The surface this nanobody covers on Alpha-Rep4, a protein from Methanothrix, is built mostly from neighboring helices, with a little help from loops. It mixes hydrophobic side chains with acidic, basic and neutral polar ones.

Target sequence: MLGSVQYAGGENEVDRIERVDNRNSEDITDINNSEKVHSLIQVLMGNDDGRTRADAAMSLGEIGDASAIEPLIKALNDKDDRVRVGAAVALGRICDAKTVNPLIEALNDSVSMVRQLAAFSLSRIGDPRAVNPLIEALDDE

Starting nanobody: QVQLQESGGGLVQAGGSLRLSCAVSGIDINNYDMYWYRQAPGKQRELVAIILREGPTFYADSAKGRFTISRDNTKNTVYLQMDNLKPEDTAVYYCNALRDGLHYWGQGTQVTVSS

Structure prediction before any mutation:
């Protein structure tokens, strides 16, 4: 009842991790970005539902820690398109050269939102490897 | 502290339009990526639209061409214009913001599209 925002769709593991990491929780003493990132990576790579894994991907991108790069690259091939969308956004926020080739492959995703976000993320990174793939993607879109 | 309040839902006939609003307090939406999700009865919540803090917008295939996400930073409000509505669009619609590794959700607004 005391919360500032009520979750009508229910709280998931990502909501719990993010809420508990904040402030002065004694039960999660010494929480830092490294521990939060590790927990979110475990959710992303674990057996939670697609919404929860996608939320983890998006949160990891907002944090921007480089340790999430490889898990997020793997998430670009997730069976759940929500996870692939979250990964594409997240990798564009991190802006690392390692992500360019995986994002180029995502330009061919079956889901339009994944293709569009991959293209936007590649344009943000600005790596020359993406120039021709992006030109071809714009012609299709 | 951060609060999201959706409004603008209701009952509409197929082919009709609705404009959903999400009034936000506690953050400046200009600095955040903003999202619309929906959850139909018996289904998992799904992403419908994104507006990135830089301005670009993105849509799920089910919404592309019919829905438009936008924002008014002076009112700190995000909108979802929904045109050519179909019964399949019937759902509770939620707006969402991501800050400091935390997703903030509104309570949702019901959209019901009758055939």

Residues are numbered sequentially along each chain, with no antibody numbering scheme. Structures and binding outcomes alike are predictions from computer modeling, with nothing measured. Each variant is built on, and compared with, the best design so far, called the parent sequence.

What does I50Y/T57L do in CDR2? It gives a far poorer predicted binder. In the parent sequence, Ile50 rests against the target's Met113, while Thr57 only grazes the target's Gln116. The variant has no reliable pose, so its contacts are unknown. A tyrosine ring may be too bulky beside Met113, though the leucine could also be responsible.

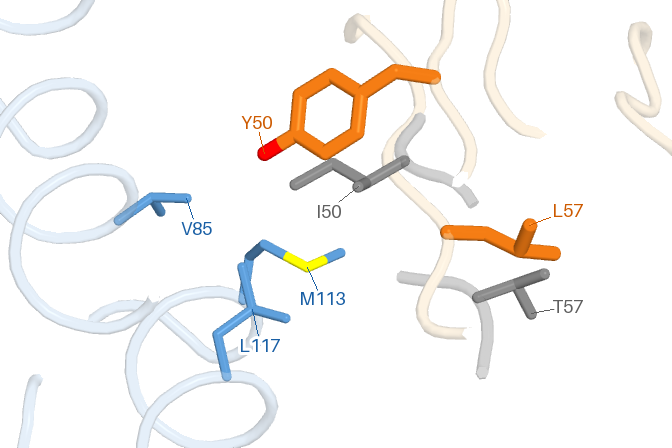
I50Y/T57L near Val85, Met113 and Leu117, with old side chains in gray, new ones in orange and target residues in blue. Here and below, any dashes link polar atoms that lie close in one sampled model; the text goes by what most predictions agree on, which may be fewer bonds.

How does R99Y/G101A fare in CDR3? This variant is a better predicted binder. Gly101 only skimmed the target, whereas Ala101 forms a backbone hydrogen bond to the target's Ser59 and nestles against its Ile63. Position 99 has no stable contact before or after, and the binder's Tyr94 leaves the target's Ala8. Alanine may help by adding a methyl group and restraining a flexible loop, but the two substitutions are not tested separately. Both enter the parent sequence.

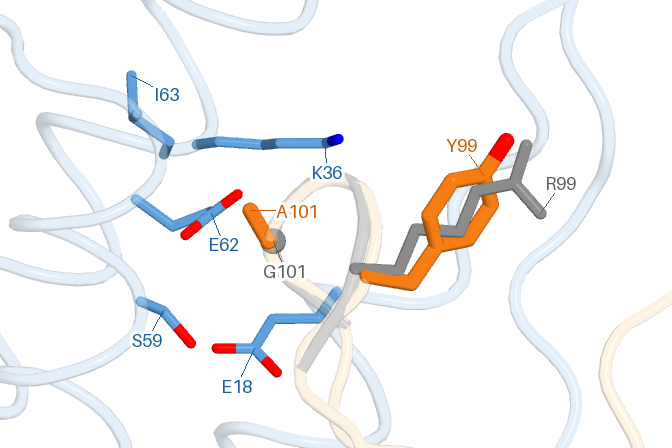
R99Y/G101A with target residues Glu18, Lys36, Ser59, Glu62 and Ile63.

What about E54W/F58L, back in CDR2? The result is a much poorer predicted binder. Glu54 had formed salt bridges with the target's Arg93 and Arg124, and Phe58 had lain across its Gln116, Leu117 and Phe120. No trustworthy pose emerges for the variant. Tryptophan cannot offset the arginines' charge and leucine offers less surface than a ring, so either could plausibly hurt.

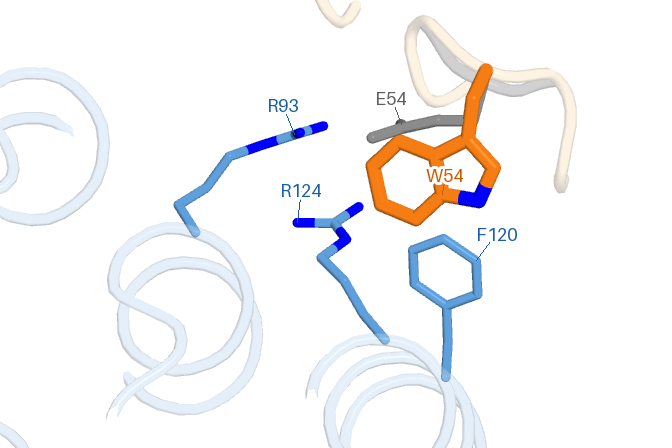
E54W, laid onto the earlier design's pose, with target residues Arg93, Phe120 and Arg124.

Where does Y35T/L52F lead? To a far poorer predicted binder. In CDR1, Tyr35 leaned on the target's Met58, which the short threonine no longer holds. In CDR2, Phe52 keeps leucine's contact with the target's Phe120 and adds Val89 and Leu117. The binder's His103 also leaves Met58, and the hydrogen bond to the target's Ser59 passes from Ala101 to His103. Uncovering Met58 may cost more than the new ring supplies.

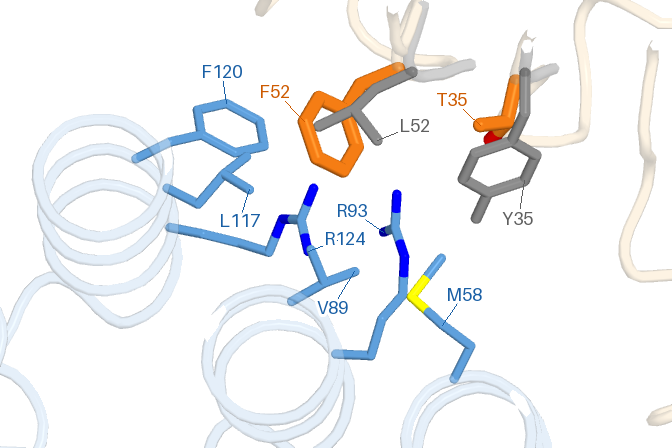
Y35T/L52F with target residues Met58, Val89, Leu117 and Phe120.

What happens with I50T/E54D? Again the variant is a much poorer predicted binder, and its pose shifts. Thr50 loses isoleucine's hold on the target's Met113. Asp54 is one carbon shorter than glutamate and pairs with the target's Arg124 but no longer with Arg93. This suggests that reach matters as well as charge, although the lost hydrophobic contact could account for the drop too.

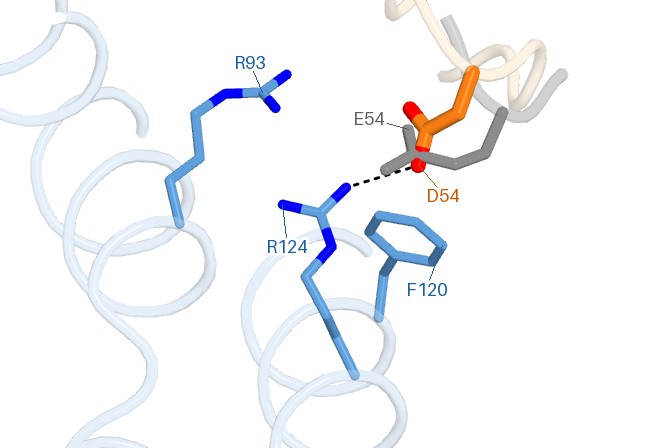
E54D with target residues Arg93, Phe120 and Arg124.

How do two glutamates, R53E/D100E, compare? They make a poorer predicted binder. Arg53 in CDR2 paired with the target's Glu62 while sitting close to its like-charged Arg93, and Glu53 pairs with Arg93 instead. In CDR3, Asp100 hardly met the target's Lys36, whereas Glu100 makes a backbone hydrogen bond to Glu62. These contacts look reasonable and do not clearly explain the result, though Glu62 is left without that positive partner.

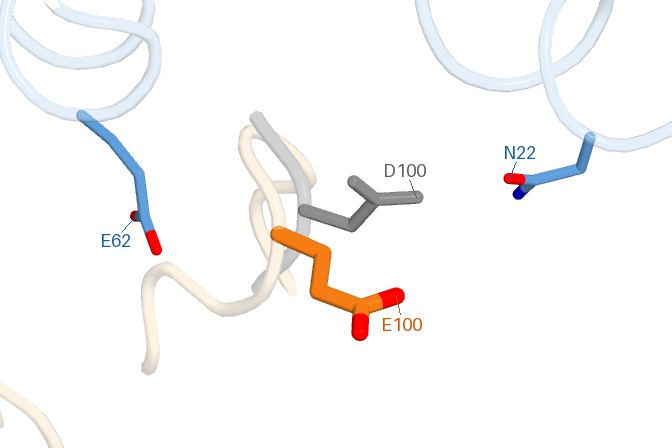
D100E with target residues Asn22 and Glu62.

What is the effect of I50V/Y59K? This CDR2 pair is also a poorer predicted binder. Valine has one carbon fewer than isoleucine and loses steady contact with the target's Met113. Position 59 only brushes that methionine, as either tyrosine or lysine. The clearer change is therefore at position 50, where isoleucine's length seems useful, although the added charge may play a part.

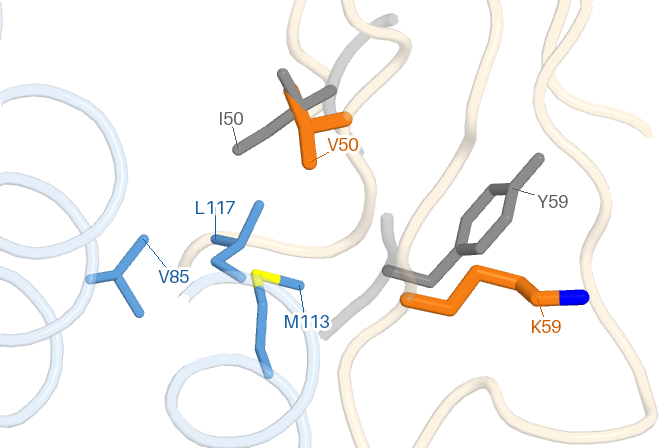
I50V/Y59K with target residues Val85, Met113 and Leu117.

And E54Q/F58Y? A poorer predicted binder results. Gln54 has about the length of glutamate but no charge, and the salt bridges to the target's Arg93 and Arg124 both disappear. Tyr58 keeps the ring's contacts with the target's Gln116, Leu117 and Phe120 and also reaches Met113. Since that patch stays covered, the missing charge is the likelier cause.

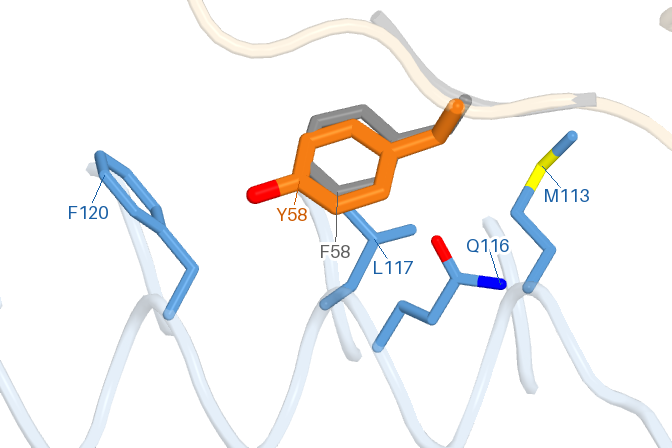
F58Y with target residues Met113, Gln116, Leu117 and Phe120.

What comes of two smaller side chains, L52A/L102V? The variant is a better predicted binder. Ala52 still touches the target's Phe120, as leucine did. In CDR3, Val102 retains the contact with the target's Glu18 and adds Asn22. Elsewhere the binder's Arg45 meets the target's Tyr7, and Ile50 reaches its Leu117. Trimming may let the surfaces settle together, and the parent sequence takes both substitutions.

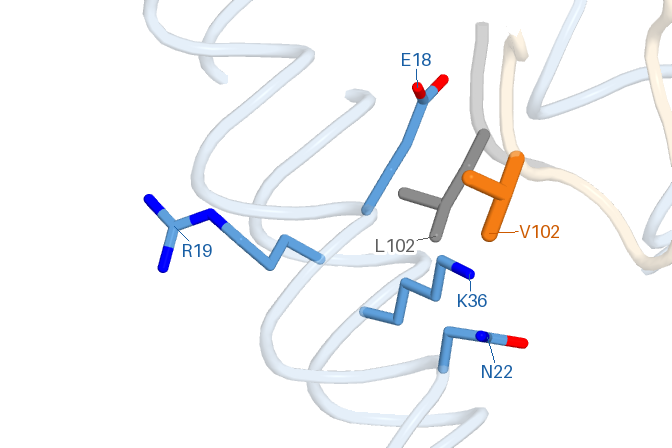
L102V with target residues Glu18, Arg19, Asn22 and Lys36.

How does D33E/Y104F turn out? It is a poorer predicted binder. Glu33 in CDR1 preserves aspartate's salt bridge to the target's Arg93, while Phe104 in CDR3 gives up tyrosine's faint touch on the target's Asn22. The larger changes are indirect: the binder's Arg53 loses both its salt bridge to Glu62 and its contact with Arg93, and Arg45 leaves the target's Tyr7. The longer acid may disturb this cluster of charges.

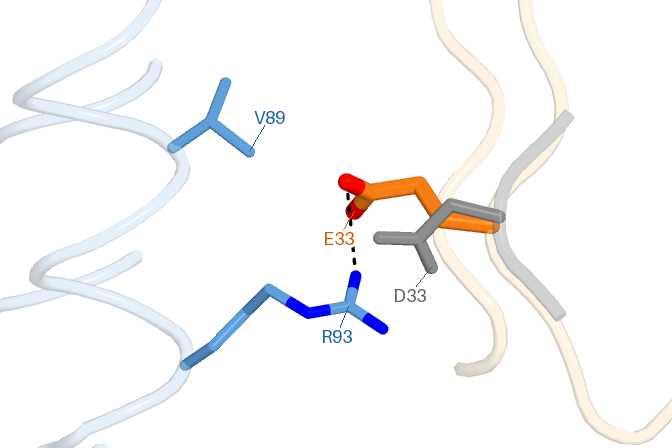
D33E with target residues Val89 and Arg93.

What does I29S/A52L bring? A better predicted binder, with a shifted pose. Position 29 in CDR1 has no lasting target contact as either residue, and Leu52 meets the target's Phe120 just as alanine did. The binder gains backbone hydrogen bonds from Arg45 to the target's Arg82 and from Asp100 to its Glu62, and Leu47 now touches its Val85. A few other contacts lapse, including that of Ile50 with Leu117.

Both substitutions are carried forward. Position 52 has now gone in each direction in an improved variant, so the partner substitutions may matter more than the choice between alanine and leucine.

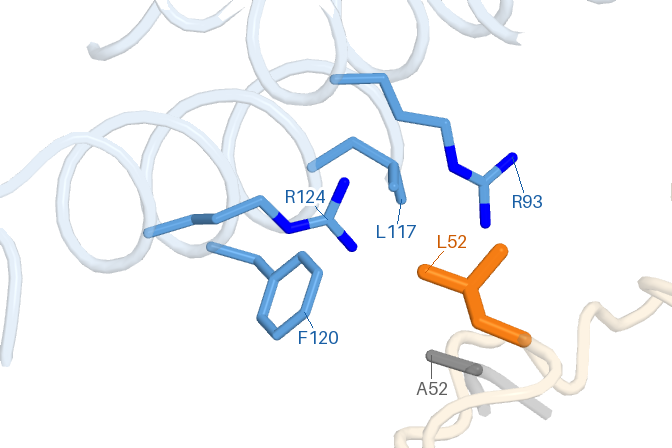
A52L with target residues Arg93, Leu117, Phe120 and Arg124.

How does the interface respond to R53K/H103R? This variant is a far poorer predicted binder. Lys53 keeps arginine's salt bridge to the target's Glu62. In CDR3, His103 touched the target's Asp55 and Met58 and hydrogen-bonded to the Asp55 backbone. Arg103 trades that bond for a salt bridge to Asp55 and also engages the target's Glu18. Meanwhile, Ala101 loses its hold on Ser59 and Leu47 leaves Val85. The long arginine may unseat the loop despite its favorable charge.

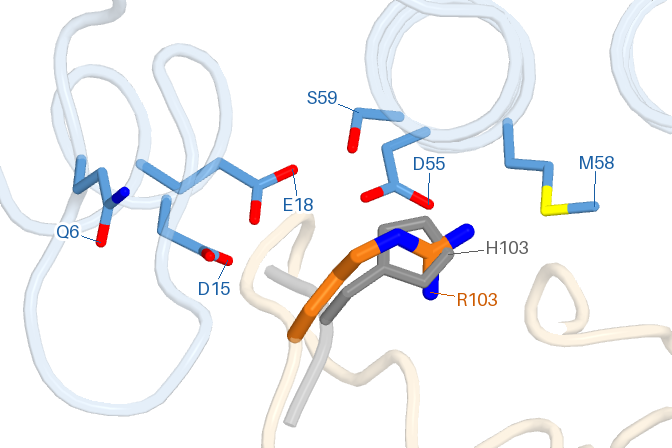
H103R with target residues Glu18, Asp55, Met58 and Ser59.

What if Y99R/A101G restores two starting residues? The outcome is a much poorer predicted binder. Position 99 only grazes the target's Glu62 either way. Ala101 had backbone hydrogen bonds to the target's Ser59 and Glu62 and fitted against Ser59 and Ile63, all of which fade to glancing contacts with glycine. The binder's Asp33 and Asp100 also end up near the like-charged Glu62. This supports the value of the Tyr99 and Ala101 pair, with the contacts pointing toward alanine.

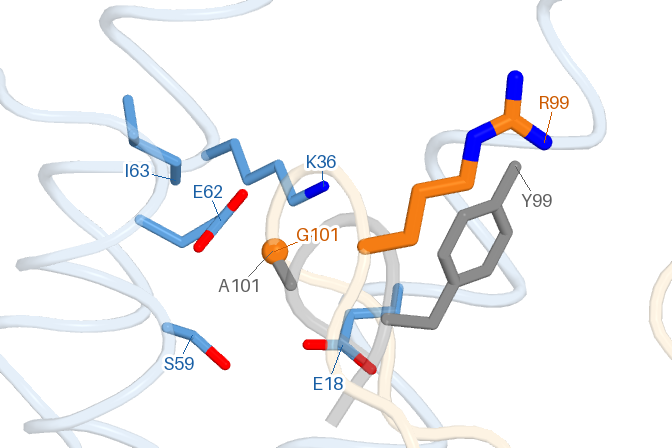
Y99R/A101G with target residues Glu18, Lys36, Ser59, Glu62 and Ile63.

Where does L52Y/Y99N land? It is a poorer predicted binder. Tyr52 touches the target's Phe120 as leucine did, and Asn99 drops tyrosine's slight contact with the target's Glu62. Framework residues Gln44 and Arg45 pick up the target's Asp49 and Asp55, but the backbone bonds to its Arg82 and Glu62 and the Val85 contact are lost. A ring at position 52 may nudge the binder aside, though neither ring has been tested alone.

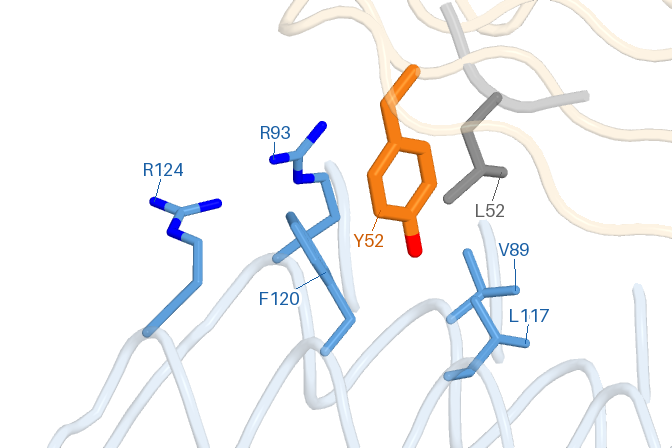
L52Y with target residues Arg93, Leu117, Phe120 and Arg124.

What does Y99H/V102Q change in CDR3? This variant is about as good a predicted binder as the parent sequence, which stays in place. His99 skims the target's Glu62, as tyrosine did. In this pose Val102 only brushes the target's Ser59, and Gln102 lightly touches both Ser59 and Lys36. Such loose contacts probably leave room for different side chains.

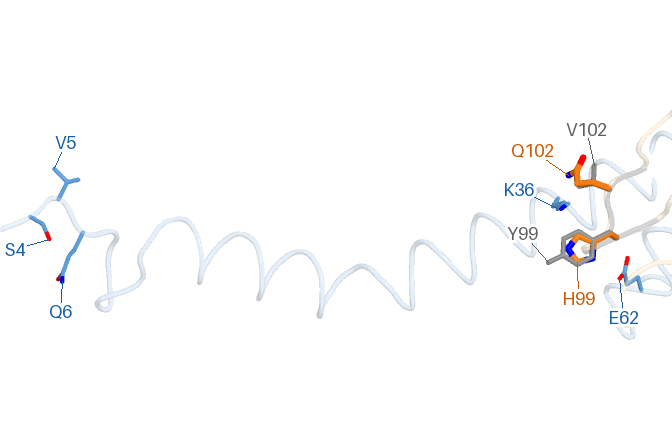
Y99H/V102Q with target residues Gln6, Lys36 and Glu62.

The best design overall carries I29S/R99Y/G101A/L102V, with position 52 back at leucine. It is a far better predicted binder than the starting nanobody, and its interface is modeled with confidence.

Final sequence: QVQLQESGGGLVQAGGSLRLSCAVSGIDSNNYDMYWYRQAPGKQRELVAIILREGPTFYADSAKGRFTISRDNTKNTVYLQMDNLKPEDTAVYYCNALYDAVHYWGQGTQVTVSS

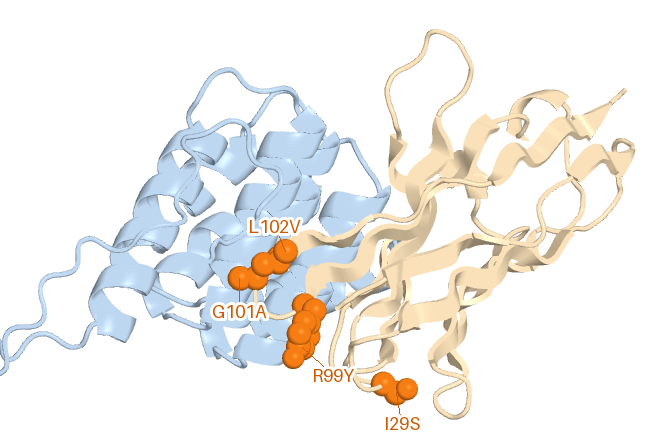
The final complex, with the target in pale blue, the binder in pale orange and side chains that differ from the start as orange spheres.

So what does this target want from a binder? Because the substitutions came in pairs, the preferences at single positions are inferences. Over the target's Met113, Leu117 and Phe120, the predictions favor well-fitted hydrophobic side chains: isoleucine at binder position 50, leucine or alanine at 52, and an aromatic ring at 58. They favor covering the target's Met58 with Tyr35 and His103, and setting a small alanine at 101 against its Ser59 and Ile63.

Among the charges, the predictions favor Glu54 spanning the target's Arg93 and Arg124, Asp33 paired with Arg93, and Arg53 paired with Glu62. The binder's framework adds support, with Gln44 and Arg45 at the target's Arg82 and Leu47 at its Val85 and Met113. Binder positions 99 and 102 appear to allow some variety.

The predictions argue against resizing Ile50, shortening or neutralizing Glu54, shrinking Tyr35, and placing a ring at 52, glycine at 101 or arginine at 103. Here a new contact or salt bridge often fails to improve predicted binding when established contacts are lost along with it.